A leucine in a loop near the target's N terminus lay at the heart of the binding site, touched by both CDR1 and CDR3 of the starting nanobody. The target was a CarD-like/TRCF RNAP-interacting domain-containing protein, and the site also took in neighboring helices and strands.

Target sequence: MYTVGSKVIHPLHGMGTVEKVEEKTILGQMSKFACISFQNDRLKIMVNLEQRNSMIRPLVEASEIDRVMDHMRNCEGNLPTKSSERYNINLKKIKSCDIYQLAEVVRDLTGLSRQKKLSPKEQQMLKQSRKMLSVEFSYVTNRDEEEMEALVDATCRNEETEVLIATA

Starting nanobody: QVQLQESGGGLVQPGGSLRLSCAASGDISSIDMMGWYRQSPGKQRELVATIDSDGDKEHVYSVKGRFTISRENAKNAWYLQMNSLKPEDTGVYYCHAVGIARLGSWGQGTQVTVSS

Predicted structure:
């Protein structure tokens, strides 16, 4: 659900804030639009909330983070040998705006980086994807961003990690 | 480190057409998506259309069927064909290159004025 003040994720612009929600009649059809601001580049975009593939999503619930981490531990990486093919596959995953697919990108590129040198574009993709996960997790759990990045790294190595959300 | 130059704006009557061009130079290979945005006076920039490196296009609902984004790889140029123009399409149009590493570049914009 998108309300004023809500945080959202755009796969390329990062975390943004809903500044306004309004209804507009365009071409005879009424649609809901959100005006979303991103601090980077002082960018504001208007997104049709009723369009499929609107390219934004809400933040994950804190209770789902451990499931995302489990997915990252258990996913299988089948990246092609050619770096350009890997980049395109991973870019499609990032653009899907699905946190589980973003986690796969981080896991697969982290694993590959231990075996060989990533291309410059893949290095940037890994760095940004890790940051996107860490920033979102940090915000949702109210924990330090560096702590969340270390947790993501440890998960990619299949290391034993703490459960982030304790049940009451 | 991408430089963008918009061109092709102007004054047209309602129902008219314009073709905007966006020429890119510098680190072209770092562009994962190109977008056209527009800004009316006193309002914020809003997305109009995007095209990614695979050629997949998206247009906002208000321009669908009237505007078409396209790319010419040989010239490192992107275009916005605008048909059936309306007064509400008036504004400054910008192209904006987006990549994973955040390129952050905007051009100076090109003015489109649709008036009767």
């Amino acid at each position: 659900m998108y309300t004023v003040g809500s945080k959202v994720i755009h796969p390329l612009h990062g975390m943004g804030t809903v500044e306004k929600v309004e209804e507009k009649t365009i071409l005879g059809q009424m649609s809901k639009f959100a005006c979303i601001s991103f601090q980077n580049d002082r960018l504001k975009i208007m997104v049709n909330l009723e369009q499929r593939n609107s390219m934004i999503r809400p933040l994950v619930e804190a209770s789902e983070i451990d499931r995302v981490m489990d997915h990252m531990r258990n996913c299988e990486g089948n990246l092609p040998t050619k770096s350009s093919e890997r980049y395109n596959i991973n870019l499609k995953k990032i653009k899907s705006c699905d946190i589980y697919q973003l986690a796969e990108v981080v896991r697969d590129l982290t694993g590959l980086s231990r075996q060989k040198k990533l291309s410059p574009k893949e290095q940037q993709m890994l760095k940004q994807s890790r940051k996107m996960l860490s920033v979102e997790f940090s915000y949702v759990t109210n924990r330090d961003e560096e702590e969340m990045e270390a947790l993501v790294d440890a998960t990619c190595r299949n290391e034993e990690t703490e459960v982030l959300i304790a049940t009451a | 480190q991408v430089q963008l130059q918009e061109s092709g704006g102007g004054l047209v009557q309602p129902g008219g057409s314009l073709r905007l061009s966006c020429a890119a130079s510098g680190d072209i290979s770092s562009i994962d998506m190109m977008g056209w945005y527009r800004q009316s006076p006193g309002k914020q920039r809003e997305l109009v259309a995007t095209i990614d490196s695979d050629g997949d296009k998206e247009h906002v609902y208000s321009v669908k069927g009237r505007f078409t984004i396209s790319r010419e790889n040989a010239k490192n140029a992107w275009y916005l064909q605008m048909n059936s123009l309306k007064p509400e399409d008036t504004g400054v149009y910008y192209c904006h290159a987006v990549g994973i590493a955040r390129l952050g570049s905007w051009g100076q914009g090109t003015q489109v004025t649709v008036s009767s």

All structures were computed, and each binding change reflects how a structure prediction model judged the interface, not a measurement. Residues are numbered sequentially along each chain, without an antibody numbering scheme.

That leucine, target Leu12, met binder Met33, Val98 and Ile100. On the helices, binder Asp32 hydrogen-bonded to target Tyr87, and binder Asp52 formed a salt bridge with target Lys95.

## Design 1: Ile100Met

Ile100Met, in CDR3, was predicted to strengthen binding. Isoleucine had packed against target Leu12, Leu91, Ile94, Met125 and Gln128, and methionine kept all but Leu91. Its flexible, unbranched chain may have fitted this largely hydrophobic pocket more comfortably. The mutation was carried forward.

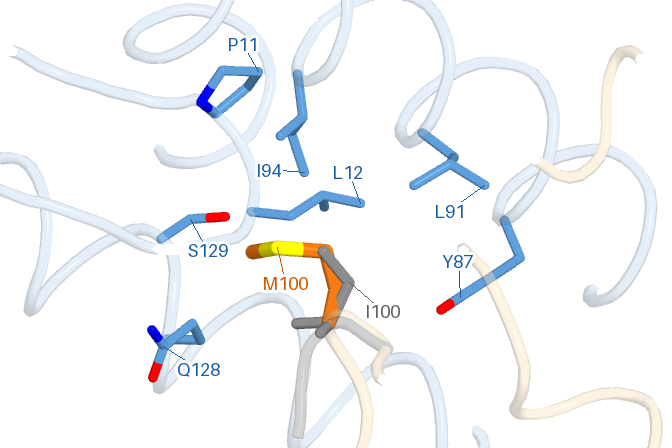
Ile100Met near target Leu12, Leu91, Ile94 and Gln128, with the old side chain gray, the new one orange and target residues blue. Only one of the repeated predictions is pictured each time, with dashes for its possible hydrogen bonds; some don't hold up in repeat predictions, and the text doesn't count them.

## Design 2: Gly104Glu

Gly104Glu, also in CDR3, was expected to hurt binding severely relative to the best design so far. Glycine had made no stable contact with the target, and with glutamate the complex could not be modelled reliably. The cause remained unclear, and glycine stayed.

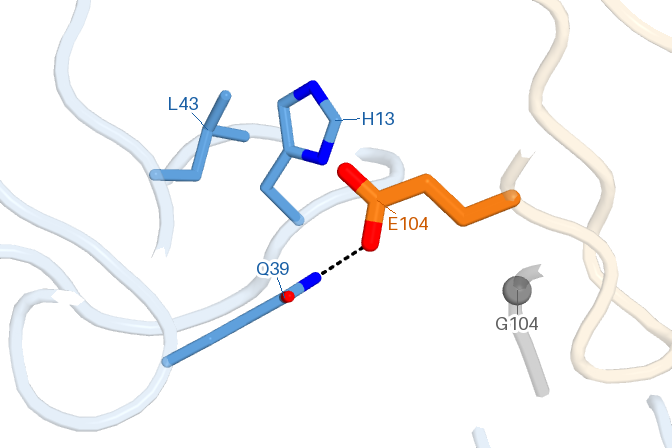
Gly104Glu with target His13, Gln39 and Leu43.

## Design 3: Asp52Trp

With Asp52Trp in CDR2, the nanobody was predicted to bind much better. Aspartate's salt bridge to target Lys95 gave way to tryptophan packing against Pro11, Leu12 and Lys95, while binder Asp56 took up a salt bridge to that lysine. The broad ring probably buried nonpolar surface without leaving the charge unpaired. Trp52 joined Met100 in the best design so far.

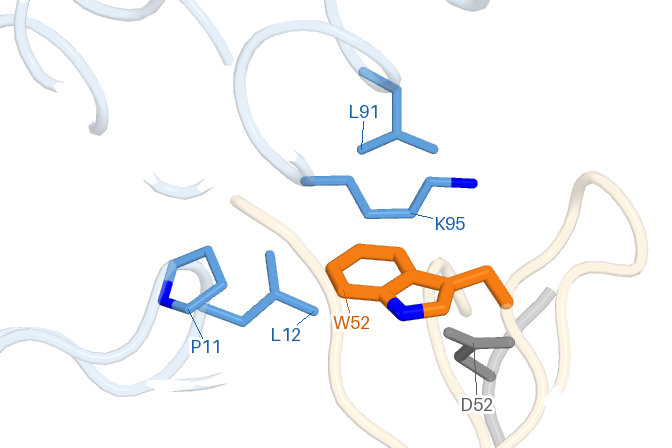
Asp52Trp with target Pro11, Leu12, Leu91 and Lys95.

## Design 4: Arg102Ile

Arg102Ile was expected to help binding. Neither side chain at this CDR3 position touched the target consistently, but neighboring Ala101 gained packing against target Lys121. The benefit may have been indirect, through the shape of the loop or the removal of a positive charge. Ile102 was retained alongside Trp52 and Met100.

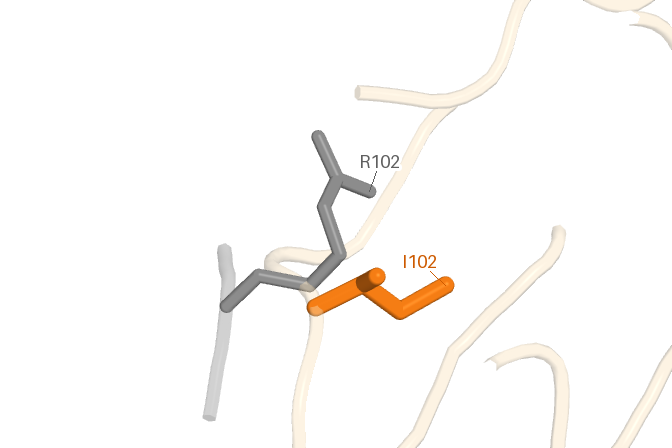
Arg102Ile, with no target residue close enough to be drawn.

## Design 5: Asp32Phe

Predicted binding weakened sharply with Asp32Phe in CDR1. Aspartate had hydrogen-bonded to target Tyr87 and rested against Tyr87 and Leu91, whereas phenylalanine gave no trustworthy binding arrangement. Its ring cannot replace that hydrogen bond and may have been too bulky. Asp32 was kept.

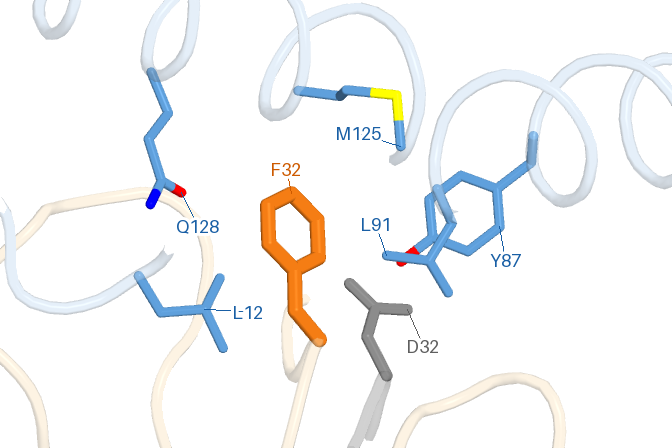
Asp32Phe with target Leu12, Tyr87, Leu91, Met125 and Gln128.

## Design 6: Gly104Ser

Gly104Ser left predicted binding essentially unchanged. In the best design so far, this CDR3 glycine only grazed target Asp41, and serine formed a hydrogen bond to it. Such a bond may merely replace one to water. The mutation was not adopted.

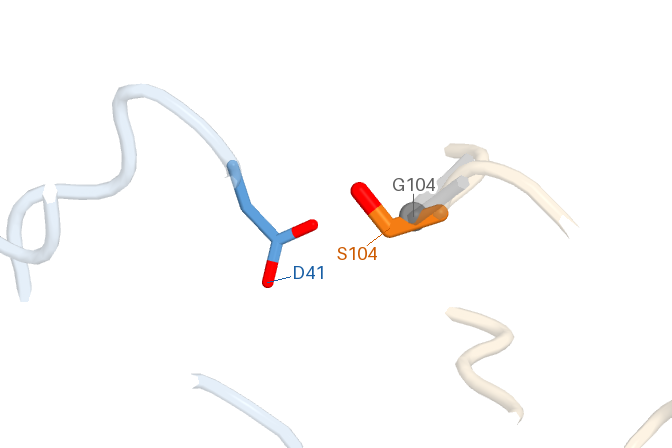
Gly104Ser beside target Asp41.

## Design 7: Ala101Tyr

Ala101Tyr, in CDR3, was predicted to bind far worse and was discarded. Tyrosine kept alanine's contacts with target Lys121 and Gln124 and added Pro120. Elsewhere, packing was rearranged, and the backbone hydrogen bond between binder Arg45 and target Met46 disappeared. The large ring may have disturbed how the loop sat against the helix, although the contacts did not establish this.

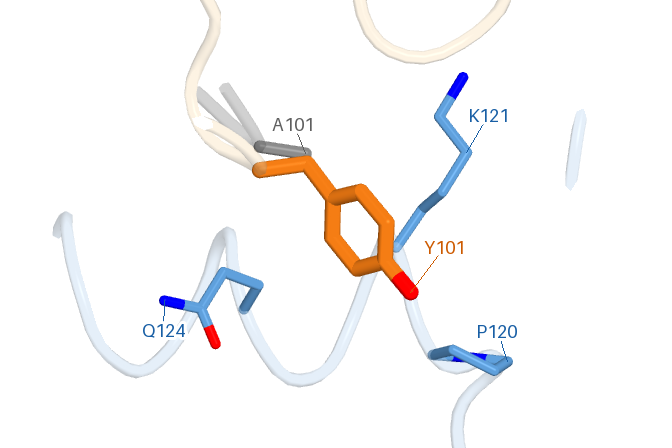
Ala101Tyr with target Pro120, Lys121 and Gln124.

## Design 8: Ser53Asn

Ser53Asn in CDR2 made no appreciable difference to predicted binding, so serine remained. Serine had brushed target Leu91, and asparagine brushed Asn88 as well. Binder Met100 gained contact with target Met132, while the Arg45 backbone bond was lost again, suggesting that its loss alone could not explain design 7.

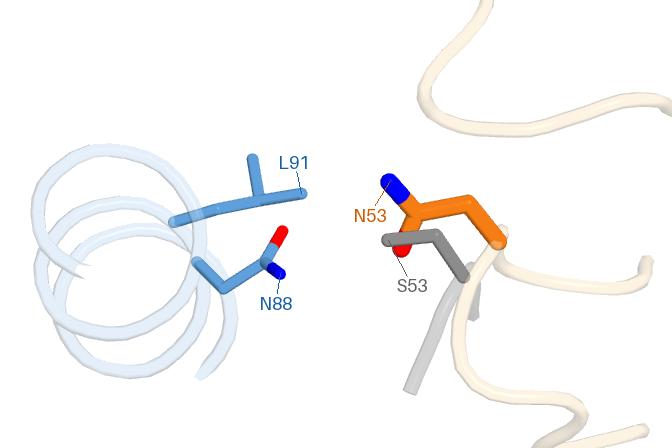
Ser53Asn near target Asn88 and Leu91.

## Design 9: Met100Ser

Met100Ser was predicted to weaken binding. Of methionine's target partners, Leu12, Ile94, Met125 and Gln128, serine retained only Met125. The nanobody also shifted, rearranging its framework contacts. A short, polar side chain probably left the pocket underfilled, and Met100 stayed.

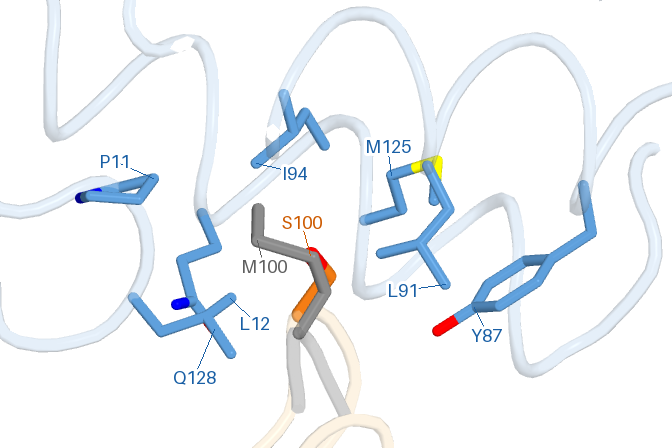
Met100Ser with target Leu12, Ile94, Met125 and Gln128.

## Design 10: Gly104Asp

Gly104Asp was expected neither to help nor to hurt, and was set aside. Glycine's faint contact with target Asp41 became an equally faint one with Gln39, and framework contacts were reshuffled. Negative charge alone therefore seemed a poor explanation for design 2. Glutamate's extra length may have mattered, but it had also been tested before Trp52 and Ile102 were present.

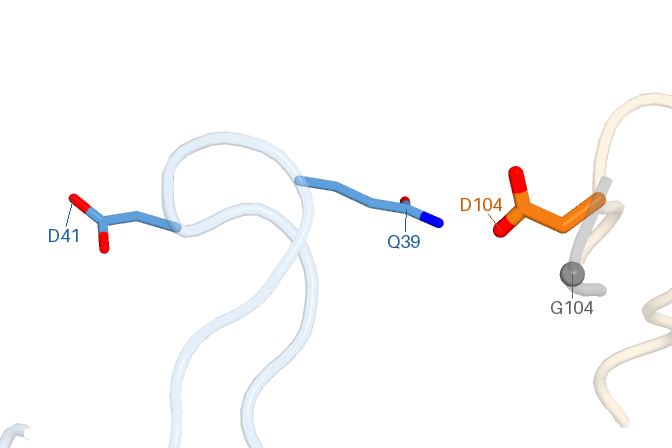
Gly104Asp near target Gln39 and Asp41.

## Design 11: Ser30Thr

With Ser30Thr in CDR1, predicted binding held steady. Both side chains only skimmed target Lys121, so the added methyl group apparently found little to pack against. Serine was retained.

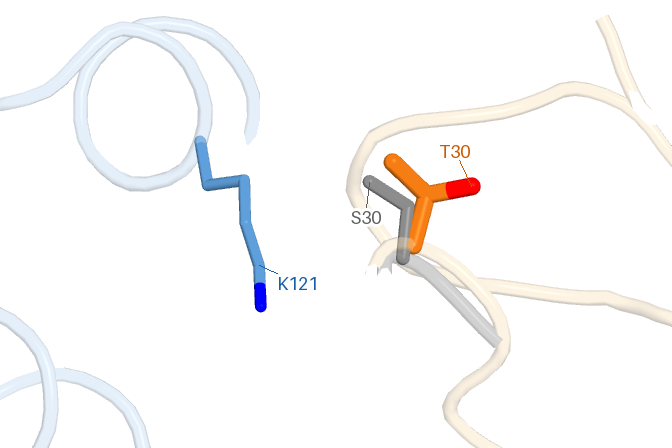
Ser30Thr beside target Lys121.

## Design 12: Thr50Val

Thr50Val, in CDR2, was predicted to bind about as well as the best design so far. Threonine had no lasting target contact, while the similarly shaped but nonpolar valine packed against target Met55. The match was chemically reasonable but perhaps too small to matter, and it was not kept.

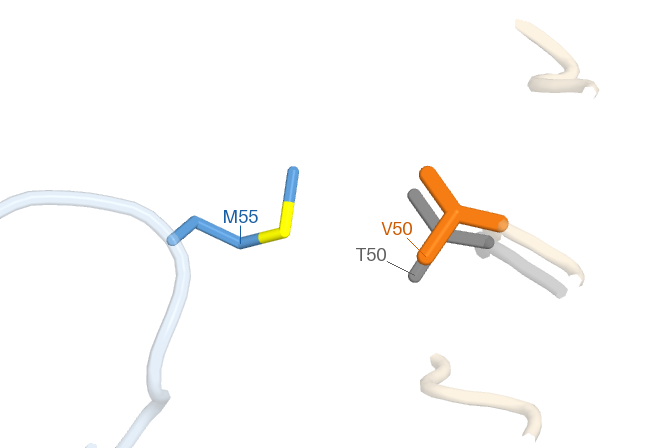
Thr50Val beside target Met55.

## Design 13: Asp54Tyr

Asp54Tyr in CDR2 had little effect on predicted binding. It exchanged a salt bridge to target Lys95 for packing against Leu91, Lys92 and Lys95. Binder Glu58 then paired with Lys95 and Trp52 reached Leu91, but Asp56 and Ala101 each lost some packing. Gains and losses may have cancelled, and Asp54 remained.

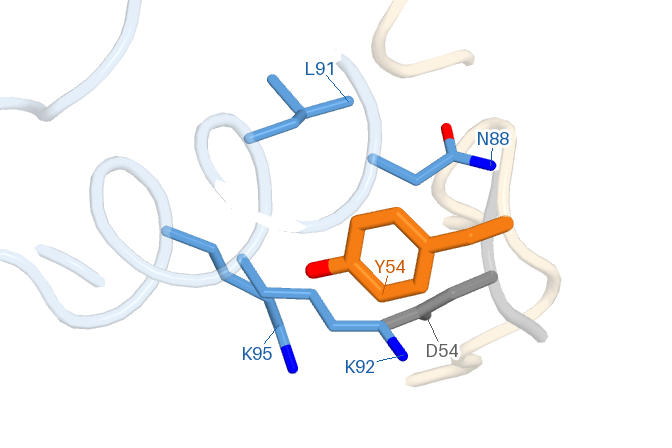
Asp54Tyr with target Asn88, Leu91, Lys92 and Lys95.

## Design 14: Ser53Tyr

Ser53Tyr was also predicted to be neutral and was not adopted. Tyrosine turned serine's glancing contact with target Leu91 into proper packing, while framework contacts changed elsewhere. Together with Ser53Asn, this suggested a tolerant CDR2 position at the edge of the interface.

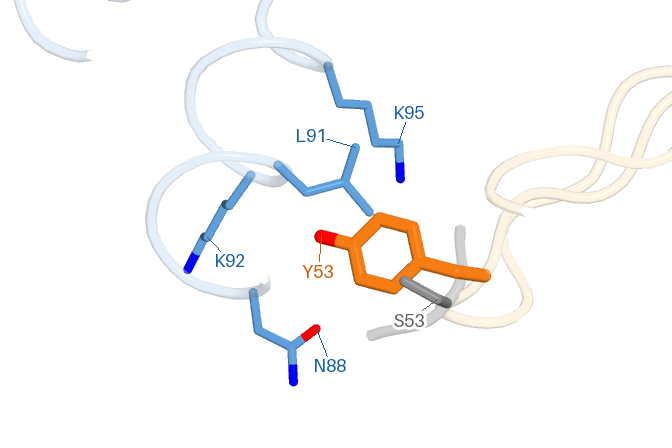
Ser53Tyr with target Asn88, Leu91, Lys92 and Lys95.

## Design 15: Val98Thr

Predicted binding hardly moved with Val98Thr in CDR3. Threonine preserved valine's packing against target Leu12 and His13, presumably because their shapes are alike. The Arg45 backbone bond and the packing of Asp56 on target Lys95 were lost without evident cost. Valine stayed.

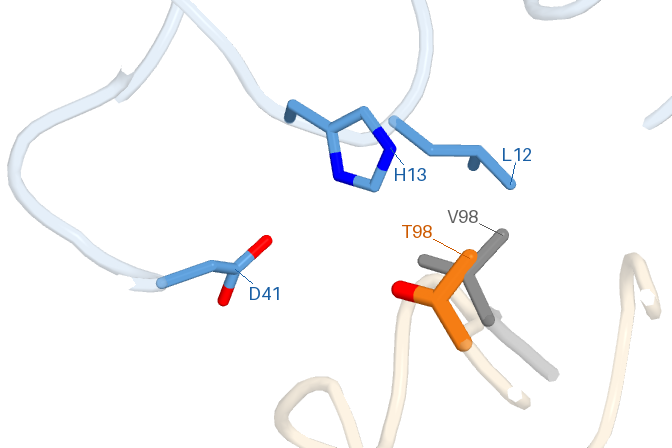
Val98Thr with target Leu12, His13 and Asp41.

## Design 16: Val98Ala

Val98Ala was expected to leave binding much as it was, and was not carried forward. Alanine made only marginal contact with target Leu12 and His13, and framework contacts were again rearranged. Valine's packing thus seemed to contribute little, in contrast to that of nearby Met100.

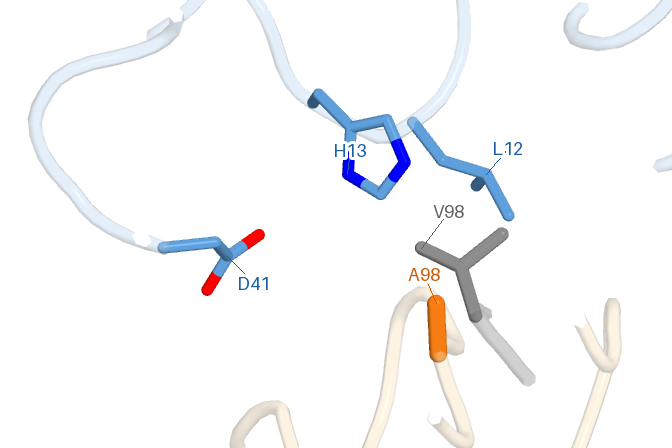
Val98Ala with target Leu12, His13 and Asp41.

## Design 17: Ser30Leu

Ser30Leu brought no clear change in predicted binding and was left out. Leucine packed against target Lys121, which serine had only grazed. Lysine's hydrocarbon stem can support such packing, but this CDR1 position was perhaps too exposed to benefit.

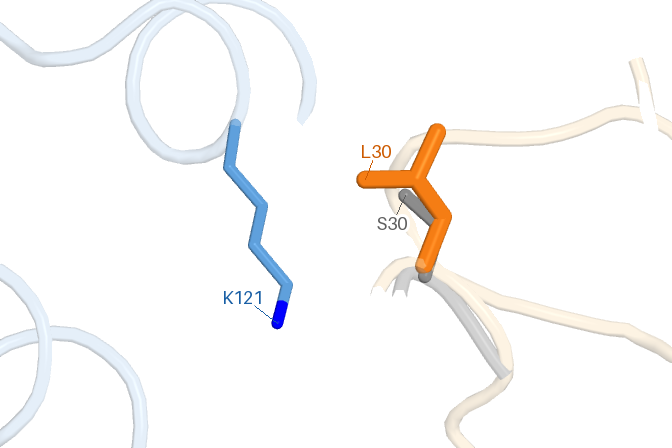
Ser30Leu beside target Lys121.

## The best design and what the target wants

The best design overall was design 4, combining Ile100Met, Asp52Trp and Arg102Ile. It was predicted to bind far better than the starting nanobody, with a confidently modelled interface.

Final nanobody: QVQLQESGGGLVQPGGSLRLSCAASGDISSIDMMGWYRQSPGKQRELVATIWSDGDKEHVYSVKGRFTISRENAKNAWYLQMNSLKPEDTGVYYCHAVGMAILGSWGQGTQVTVSS

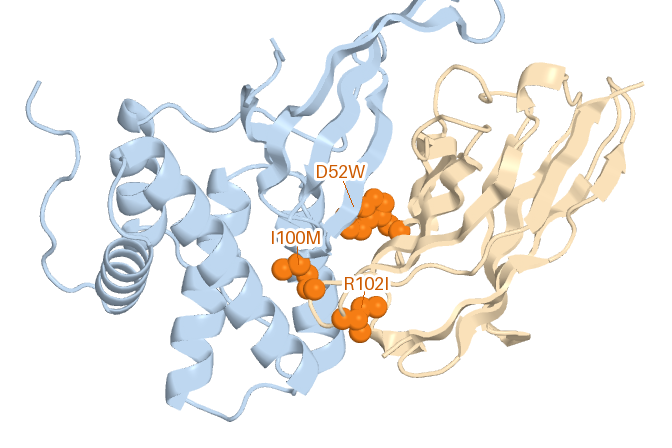
The whole final complex, with the target pale blue, the binder pale orange and side chains that differ from the start as orange spheres.

The predictions favored hydrophobic packing around target Leu12. At binder position 100, methionine served better than isoleucine or serine in the pocket formed with Ile94, Met125 and Gln128. At position 52, they favored tryptophan across target Pro11, Leu12 and Lys95, with acidic neighbors available to pair with the lysine. They also supported keeping Asp32 for its hydrogen bond to target Tyr87, a small alanine at 101, and isoleucine over arginine at 102.

Binder positions 30, 50, 53, 54 and 98 tolerated the substitutions tried, but added contacts there brought no predicted gain. The changes to avoid, according to the predictions, were bulky aromatic rings at 32 and 101, a short polar residue at 100, and glutamate at 104, where serine and aspartate were tolerated in a later background.